# Mutating a nanobody against a Halomonas LysR regulator

A single tyrosine is the only aromatic residue in this mostly helical site, where it keeps company with leucines and charged side chains. The target is a LysR-family transcriptional regulator from an unclassified Halomonas, possibly just one domain of it.

Target sequence: MTNIPTDLLRTFVTIKDLGGFTSAGELLGRSQPAISLQVKKLEEILNTKIFLRGSSLELTEDGEYLYESARNMLEINDQIIAKVKGDNVSGKVRLGIPNDFELAFLPKALRKLSRVYPNIIVEVD

Starting nanobody: QVQLVESGGALVQPGGSLRLSCAASGFISDTAVLRWYRQAPGKEREWVAGMTLAKDFSSYEDSVKGRFTISRDDARNTVYLQMNSLKPEDTAVYYCNVYDRKEYWGQGTQVTVSS

Predicted complex (target, then binder):
């Protein structure tokens, strides 16, 4: 019956990750009052406080549970989108690369590849 | 599993600069969040700076904005905090933090700014 809008969860997680309402607003492209309103809506839906009084970064016990759970829910949400929207490419790829290329580019390239094609296994020789 | 080791903490005069390093062992995915916290004597730990790898986005606590810069060296798997124009109120133990499916903390490095 009760649904938690995922955008409220992303806002909450982003606040914790980036150290406050202002920094979350910067990333999410929203004003600080809009960010505050999203948190209030989330607390209303859950009928509990998620931040300690007088703190923008310290969570209540319910807030700590929500943070861990919300990150898991958002990860599943993103995996569903990746799987369904045609990120169905899978397989194993072997890369033969020089050491110079490995030191300069490989971590960034692997990071981008795993984001776009989560089902591809990359082996580096 | 990720292990984090900070270094670079020192005693400096006001107005000085330091660069803190956080060497990470193990793979850090592109959804990771990289953060620096600090804890002054007798105070609670506070967030200082954060960086998302996915969006290449950095953010800072108001009192350090413009003076501190968080960055990453992909090749060395190391996170940095460049601290300029240091003030006595920046004195604290600085902790590196990574969230990548789990939260990982370093041991901390002491920064002391004293005239």
């Amino acid at each position: 019956m009760t649904n938690i809008p995922t955008d409220l969860l992303r806002t909450f997680v982003t606040i914790k990750d980036l150290g406050g309402f202002t920094s979350a607003g910067e990333l999410l492209g929203r004003s600080q009052p809009a960010i505050s309103l999203q948190v209030k809506k989330l607390e209303e839906i859950l009928n509990t406080k998620i931040f300690l009084r007088g703190s923008s970064l310290e969570l209540t016990e319910d807030g700590e549970y929500l943070y861990e759970s919300a990150r898991n829910m958002l990860e599943i949400n993103d995996q569903i989108i990746a799987k369904v929207k045609g990120d169905n490419v899978s397989g194993k790829v072997r890369l033969g690369i020089p050491n110079d290329f490995e030191l300069a580019f490989l971590p960034k390239a692997l990071r981008k590849l795993s984001r776009v094609y989560p089902n591809i296994i990359v082996e580096v020789d | 599993q990720v292990q984090l080791v900070e270094s670079g903490g020192a005693l400096v005069q006001p107005g000085g600069s330091l660069r803190l390093s956080c060497a990470a062992s193990g793979f850090i995915s592109d959804t990771a969040v990289l953060r620096w916290y600090r804890q002054a004597p007798g105070k609670e730990r506070e967030w200082v700076a954060g960086m998302t790898l996915a969006k290449d986005f950095s953010s800072y606590e108001d009192s350090v904005k413009g003076r501190f810069t968080i960055s990453r060296d992909d090749a060395r798997n190391t996170v940095y905090l460049q601290m300029n124009s240091l003030k006595p109120e920046d004195t604290a133990v600085y902790y590196c933090n990574v969230y990548d499916r789990k939260e990982y903390w370093g041991q901390g490095t002491q920064v002391t700014v004293s005239s």

The structures and binding effects here may be plausible, but all are computed rather than measured. Numbering is sequential along each chain, with no antibody scheme. Each variant is compared with its parent, the best design up to that point.

## S59A and Y99Q

These mutations remove a hydroxyl from CDR2 and an aromatic ring from CDR3. The starting design has no reliable pose, so the old contacts are unknown. With this pair, predicted binding gets better, and the variant becomes the parent.

A59 rests on target L18, and Q99 lies against target Y67 and R71. A methyl group suits a leucine neighbor, though this variant cannot divide the credit.

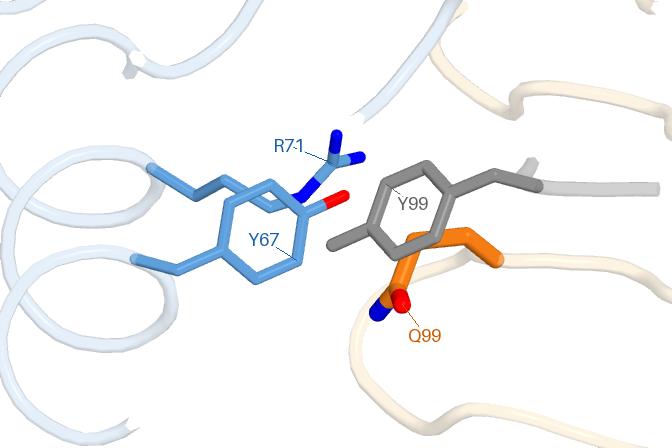
Y99Q beside target Y67 and R71, with the old side chain gray, the new one orange and target residues blue. Dashes in these pictures mark polar contacts in a single prediction; the text follows the consensus of the predictions, so the two can differ.

## T31R

T31, in CDR1, only grazes target R71. Arginine against the parent's threonine is a predicted tie, so the parent stays.

R31 hydrogen-bonds to R71 through its backbone, leans on target E75 and forms a salt bridge with target D78. Meanwhile, binder T52 loses target L18, which may offset those gains.

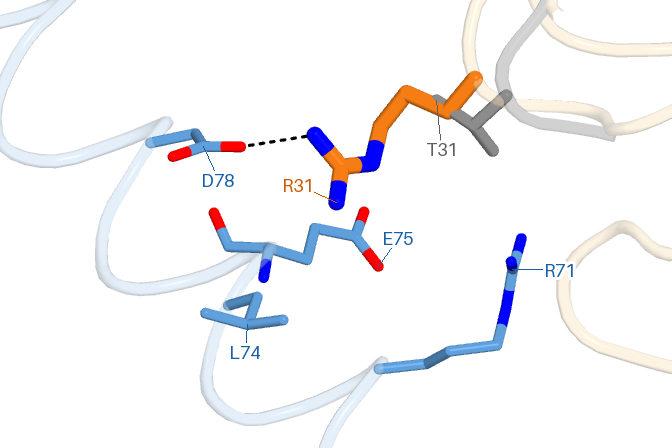
T31R with target R71, L74, E75 and D78.

## D30N, T31I and R35K

In CDR1, D30 has no steady contact and T31 brushes target R71. R35 forms a salt bridge with target D17 and hydrogen-bonds to both the D17 backbone and target Y67. Versus the parent, the variant is predicted to bind worse, and it is dropped.

No dependable pose emerges. Lysine keeps the charge but lacks arginine's broad, forked hydrogen-bonding group, one possible cause among three changes.

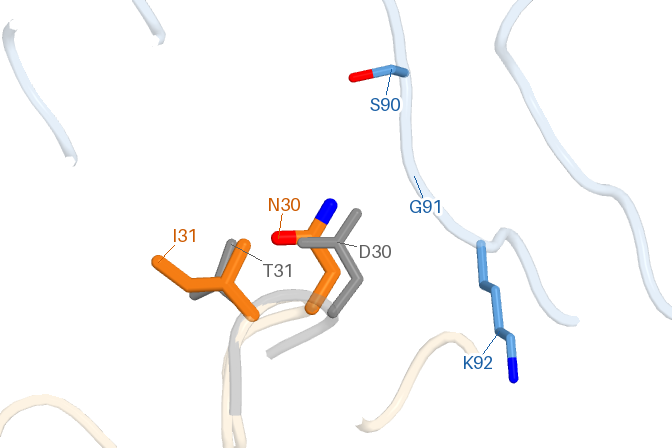
T31I and D30N overlaid on the parent's pose, near target S90, G91 and K92.

## D30Y, T31E and V33P

D30 and T31 make little or no contact, while V33, also in CDR1, sits against target D17. Here predicted binding gets far worse, and the parent stands.

The variant has no convincing placement. Proline could distort the backbone leading to binder R35, and glutamate may be unwelcome near the target's acids.

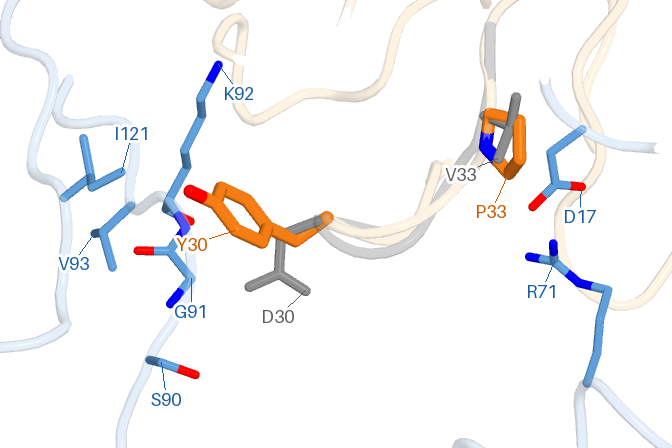
V33P and D30Y overlaid on the parent's pose, with target residues including D17, R71 and K92.

## T52I

T52, in CDR2, rests on target L18. Between variant and parent, the predicted advantage goes to the variant, and T52I is carried forward.

I52 touches the same leucine. Isoleucine keeps threonine's branching but replaces the hydroxyl with hydrocarbon, probably a better match for that greasy surface.

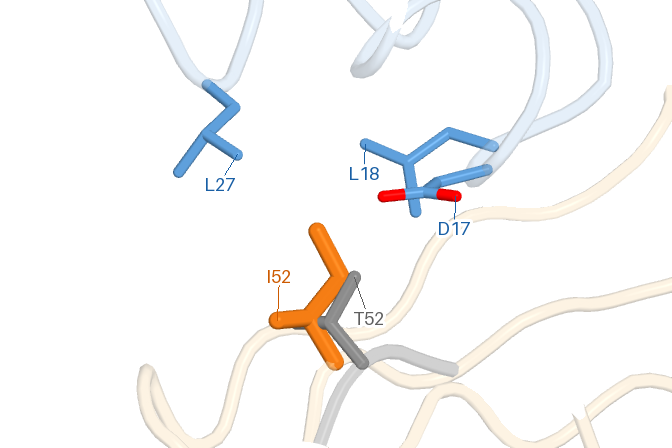
T52I with target D17, L18 and L27.

## R35Q, K55G and D100K

R35 links target D17 and Y67, K55 in CDR2 lies on target L27, and D100 in CDR3 skims target R71. This combination is expected to bind far worse than the parent and is discarded.

The pose becomes uncertain. Glutamine cannot make the salt bridge, glycine has no side chain to cover L27, and lysine brings positive charge toward R71. Any of these could contribute.

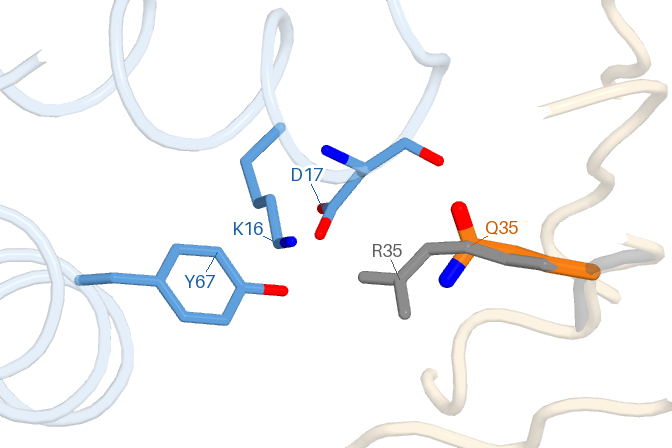
R35Q overlaid on the parent's pose, with target K16, D17 and Y67.

## D30N, T31R and F57Y

In the current parent, D30 touches target R111 and forms a salt bridge with target R115. T31 still grazes target R71, and F57 in CDR2 covers target L18, E26 and L27. Modelled binding improves with these three, and all are kept.

The pose shifts. N30 meets target S114 and hydrogen-bonds to the backbone of target P118, while R31's backbone bonds to R71. Y57 keeps both leucines but leaves E26. Binder F27 also gains target L110, and binder R101 pairs with target E123. Since T31R alone tied earlier, the benefit may come from the other mutations or the combination.

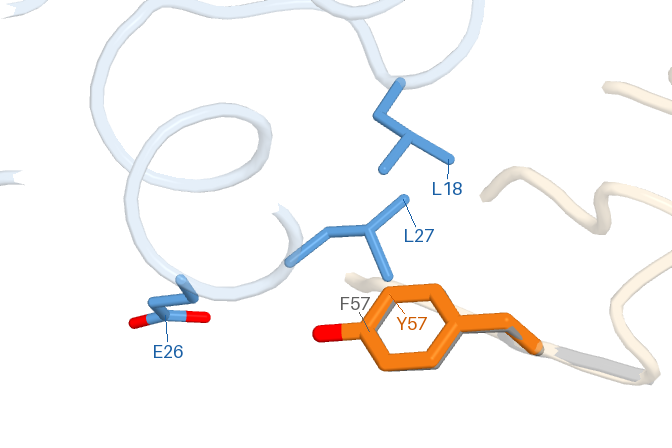
F57Y with target L18, E26 and L27, the old binder overlaid on the new pose.

## S58A

S58, in CDR2, has no steady target contact. Variant and parent come out about even in predicted binding, so the parent is retained.

A58 makes no steady contact either, which probably explains the indifference.

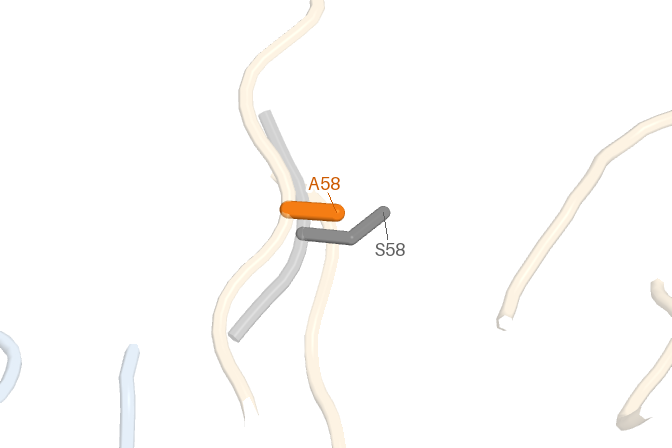
S58A, with no target residue close enough to draw.

## R101K and E103L

In CDR3, R101 lies against target E123 and forms salt bridges with it and target D125. E103 has no lasting contact. Relative to the parent, the pair is predicted to bind worse and is set aside.

K101 keeps only the D125 bridge, and L103 finds no partner. Arginine likely spans two acids better than lysine, although an indirect effect of E103L remains possible.

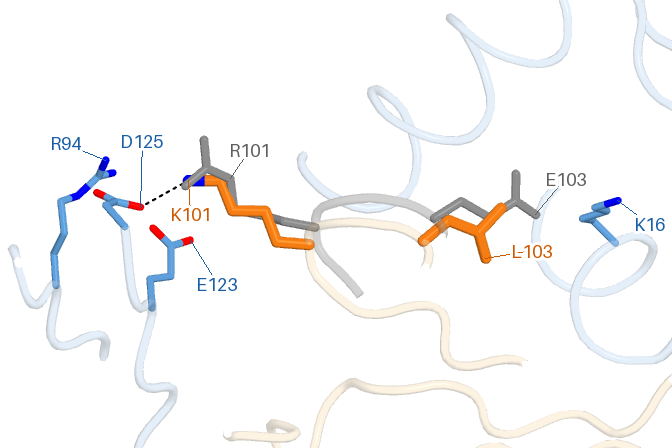
R101K and E103L with target K16, R94, E123 and D125.

## V33D and I52Y

V33 touches target D17, and I52 now contacts both D17 and target L18. For this pair, computed binding gets far worse, so neither is kept.

No trustworthy pose remains. Aspartate would put a negative charge beside D17, and tyrosine may be too bulky for the space isoleucine fills.

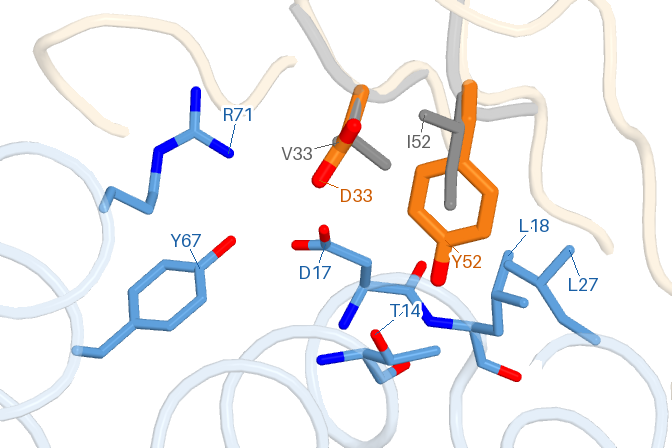
I52Y and V33D overlaid on the parent's pose, with target residues including D17, L18 and L27.

## A54Y, K55I and S58A

Of these CDR2 residues, only K55 has a steady contact, with target L27. The predicted edge over the parent goes to this variant, and all three mutations carry forward.

Y54 hydrogen-bonds to target R10, I55 gives L27 a fully nonpolar partner, and A58 stays out of contact. S58A alone was neutral, so the other two are the likelier contributors. The pose also moves, bringing binder R31 near the like-charged R10. Binder F27 leaves target L110, N30 loses its bond to target P118, and R101 no longer rests on target E123.

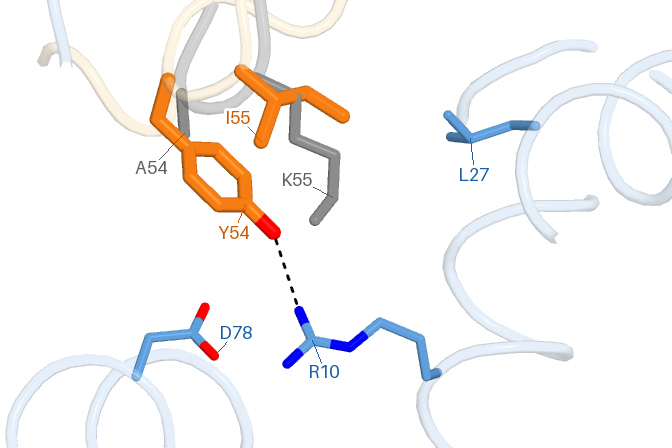
K55I and A54Y with target R10, L27 and D78, the old binder overlaid on the new pose.

## R35V and I55P

R35 holds target D17 and Y67, while I55 covers target L27. Against the parent, this variant is predicted to bind far worse, and it goes no further.

Its placement is unresolved. Valine offers none of arginine's polar bonds, and proline may reshape CDR2.

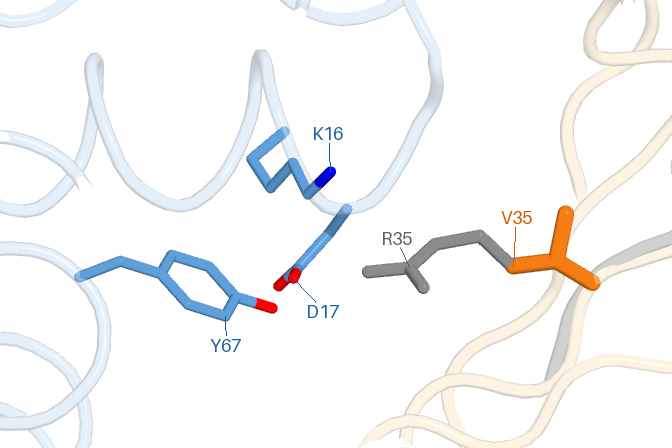
R35V overlaid on the parent's pose, with target K16, D17 and Y67.

## R31L

R31 now lies on target E75, pairs with target D78 and bonds through its backbone to target R71, despite sitting close to target R10. With leucine here, predicted binding drops steeply, so arginine stays.

The model yields no firm pose. Leucine would remove the repulsion with R10, but the lost salt bridge probably matters more. Because T31R tied in an earlier parent, arginine's value seems to depend on the surrounding design.

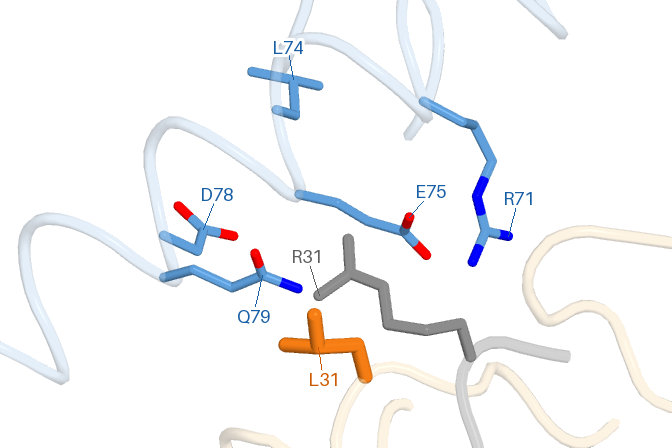
R31L with target R71, L74, E75, D78 and Q79.

## R35N

Here R35, with its bonds to target D17 and Y67, is changed alone. The parent has a large predicted advantage and is retained.

The variant has no reliable pose. Asparagine can hydrogen-bond, but it is neutral and probably too short to connect both partners. This is the cleanest evidence that R35 matters.

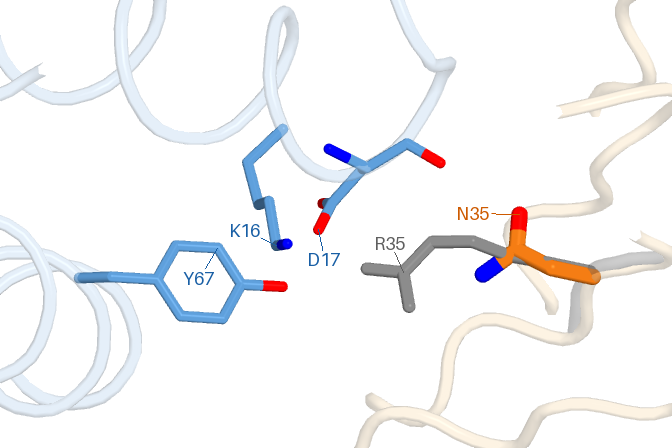
R35N overlaid on the parent's pose, with target K16, D17 and Y67.

## Q99Y

Q99 rests on target Y67, and this mutation restores the starting residue. The variant is expected to bind worse than the parent, so glutamine remains.

Y99 touches both Y67 and target R71, but binder D100 loses its backbone bond to R71, and binder R31 is no longer close to target R10. The ring may nudge its neighbors out of position, so extra contact need not help.

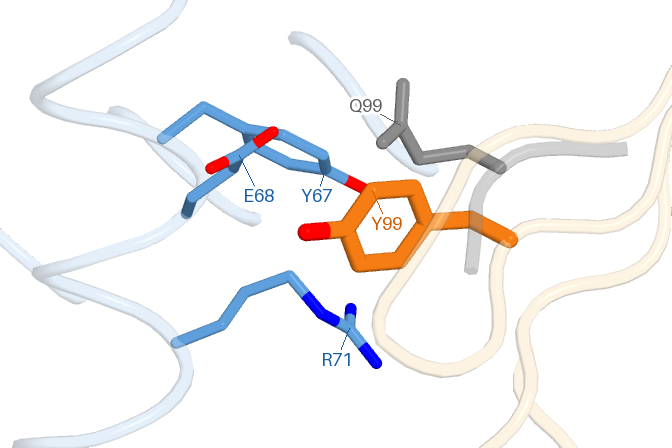
Q99Y with target Y67, E68 and R71.

## R35Y, Y54M and D100K

R35 bonds to target D17 and Y67, Y54 to target R10, and D100's backbone to target R71. When all three change, modelled binding gets far worse, and the parent stands.

No clear pose is found. Tyrosine cannot replace the salt bridge, methionine lacks the hydroxyl for R10, and lysine may repel R71, but their shares cannot be separated.

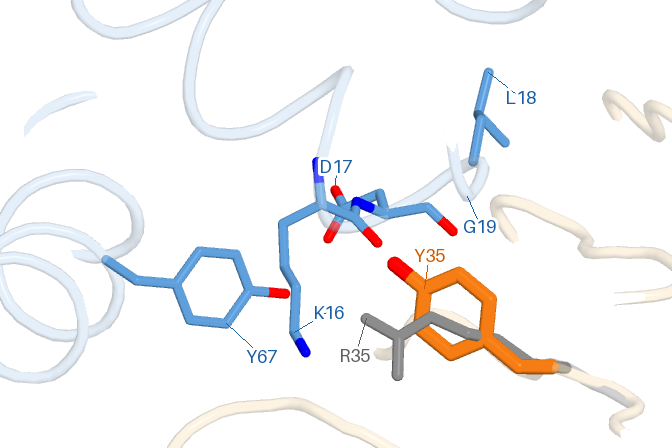
R35Y overlaid on the parent's pose, with target K16, D17, L18, G19 and Y67.

## R31N, R35D and A59L

R31 and R35 pair with target D78 and D17 respectively, and A59 touches target L18. The prediction favors the parent by a wide margin, so these are dropped.

The variant cannot be placed with confidence. Both salt bridges would disappear, and D35 would face another acid, so little can be inferred about L59.

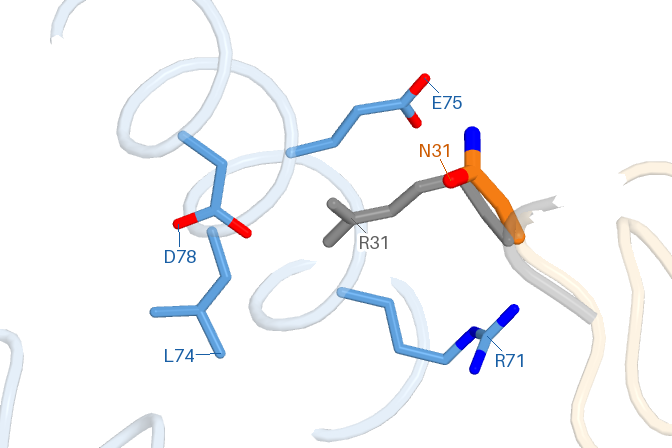
R31N overlaid on the parent's pose, with target R71, L74, E75 and D78.

## V33I, R35K and A59R

V33 and R35 both contact target D17, and A59 sits on target L18. Compared with the parent, this set is predicted to bind far worse and is not adopted.

Again there is no dependable pose. Keeping a positive charge at 35 does not rescue this combination, though added bulk at 33 or 59 could also be responsible.

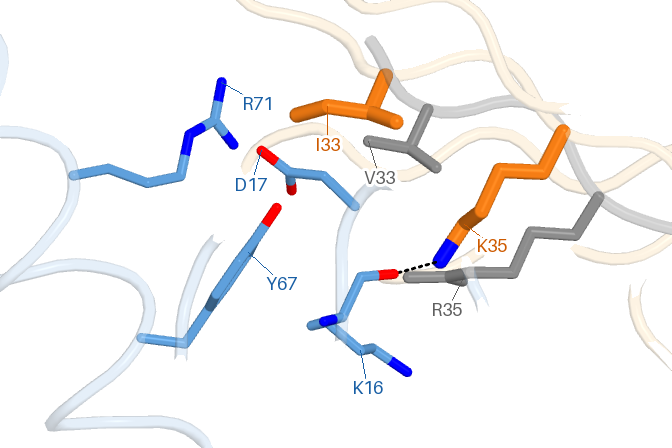
R35K and V33I with target K16, D17, Y67 and R71.

## The resulting design and what the target wants

The best design carries D30N, T31R, T52I, A54Y, K55I, F57Y, S58A, S59A and Y99Q. It is predicted to bind far better than the start, with a confidently modelled interface.

Final sequence: QVQLVESGGALVQPGGSLRLSCAASGFISNRAVLRWYRQAPGKEREWVAGMILYIDYAAYEDSVKGRFTISRDDARNTVYLQMNSLKPEDTAVYYCNVQDRKEYWGQGTQVTVSS

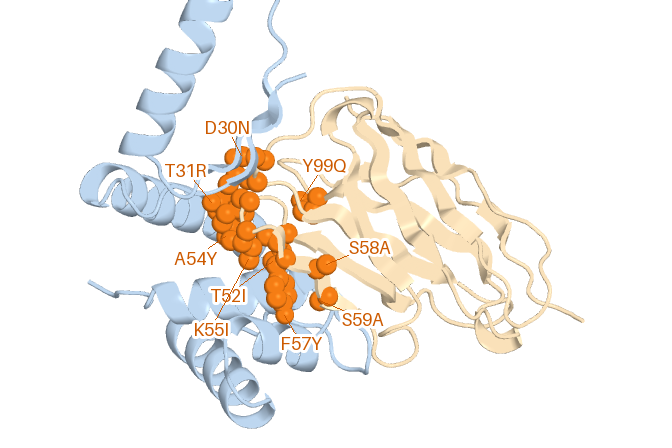
The whole final complex, with the target pale blue, the binder pale orange and side chains that differ from the start as orange spheres.

The predictions favor two CDR1 arginines facing target acids: R35 joining D17 and Y67, and R31 reaching E75 and D78. In this design, changing either alone is very costly. Between them, a small nonpolar V33 sits against target D17.

Target L18 and L27 favor a hydrophobic cover from binder I52, I55, Y57 and the small A59, with the gain from I52 shown in isolation. Framework W47 adds contact with target L18 and G19. Around this patch, binder Y54 hydrogen-bonds to target R10, and framework K65 pairs with target E26. In CDR3, glutamine is preferred to tyrosine at 99, perhaps because it lets D100's backbone reach target R71. Position 58 accepts serine or alanine.

The predictions argue most firmly against replacing either arginine. They also discourage acids near target D17, lysine at 100, proline at 33 or 55, and bulky residues at 52 or 59, though those warnings rest only on combined mutations.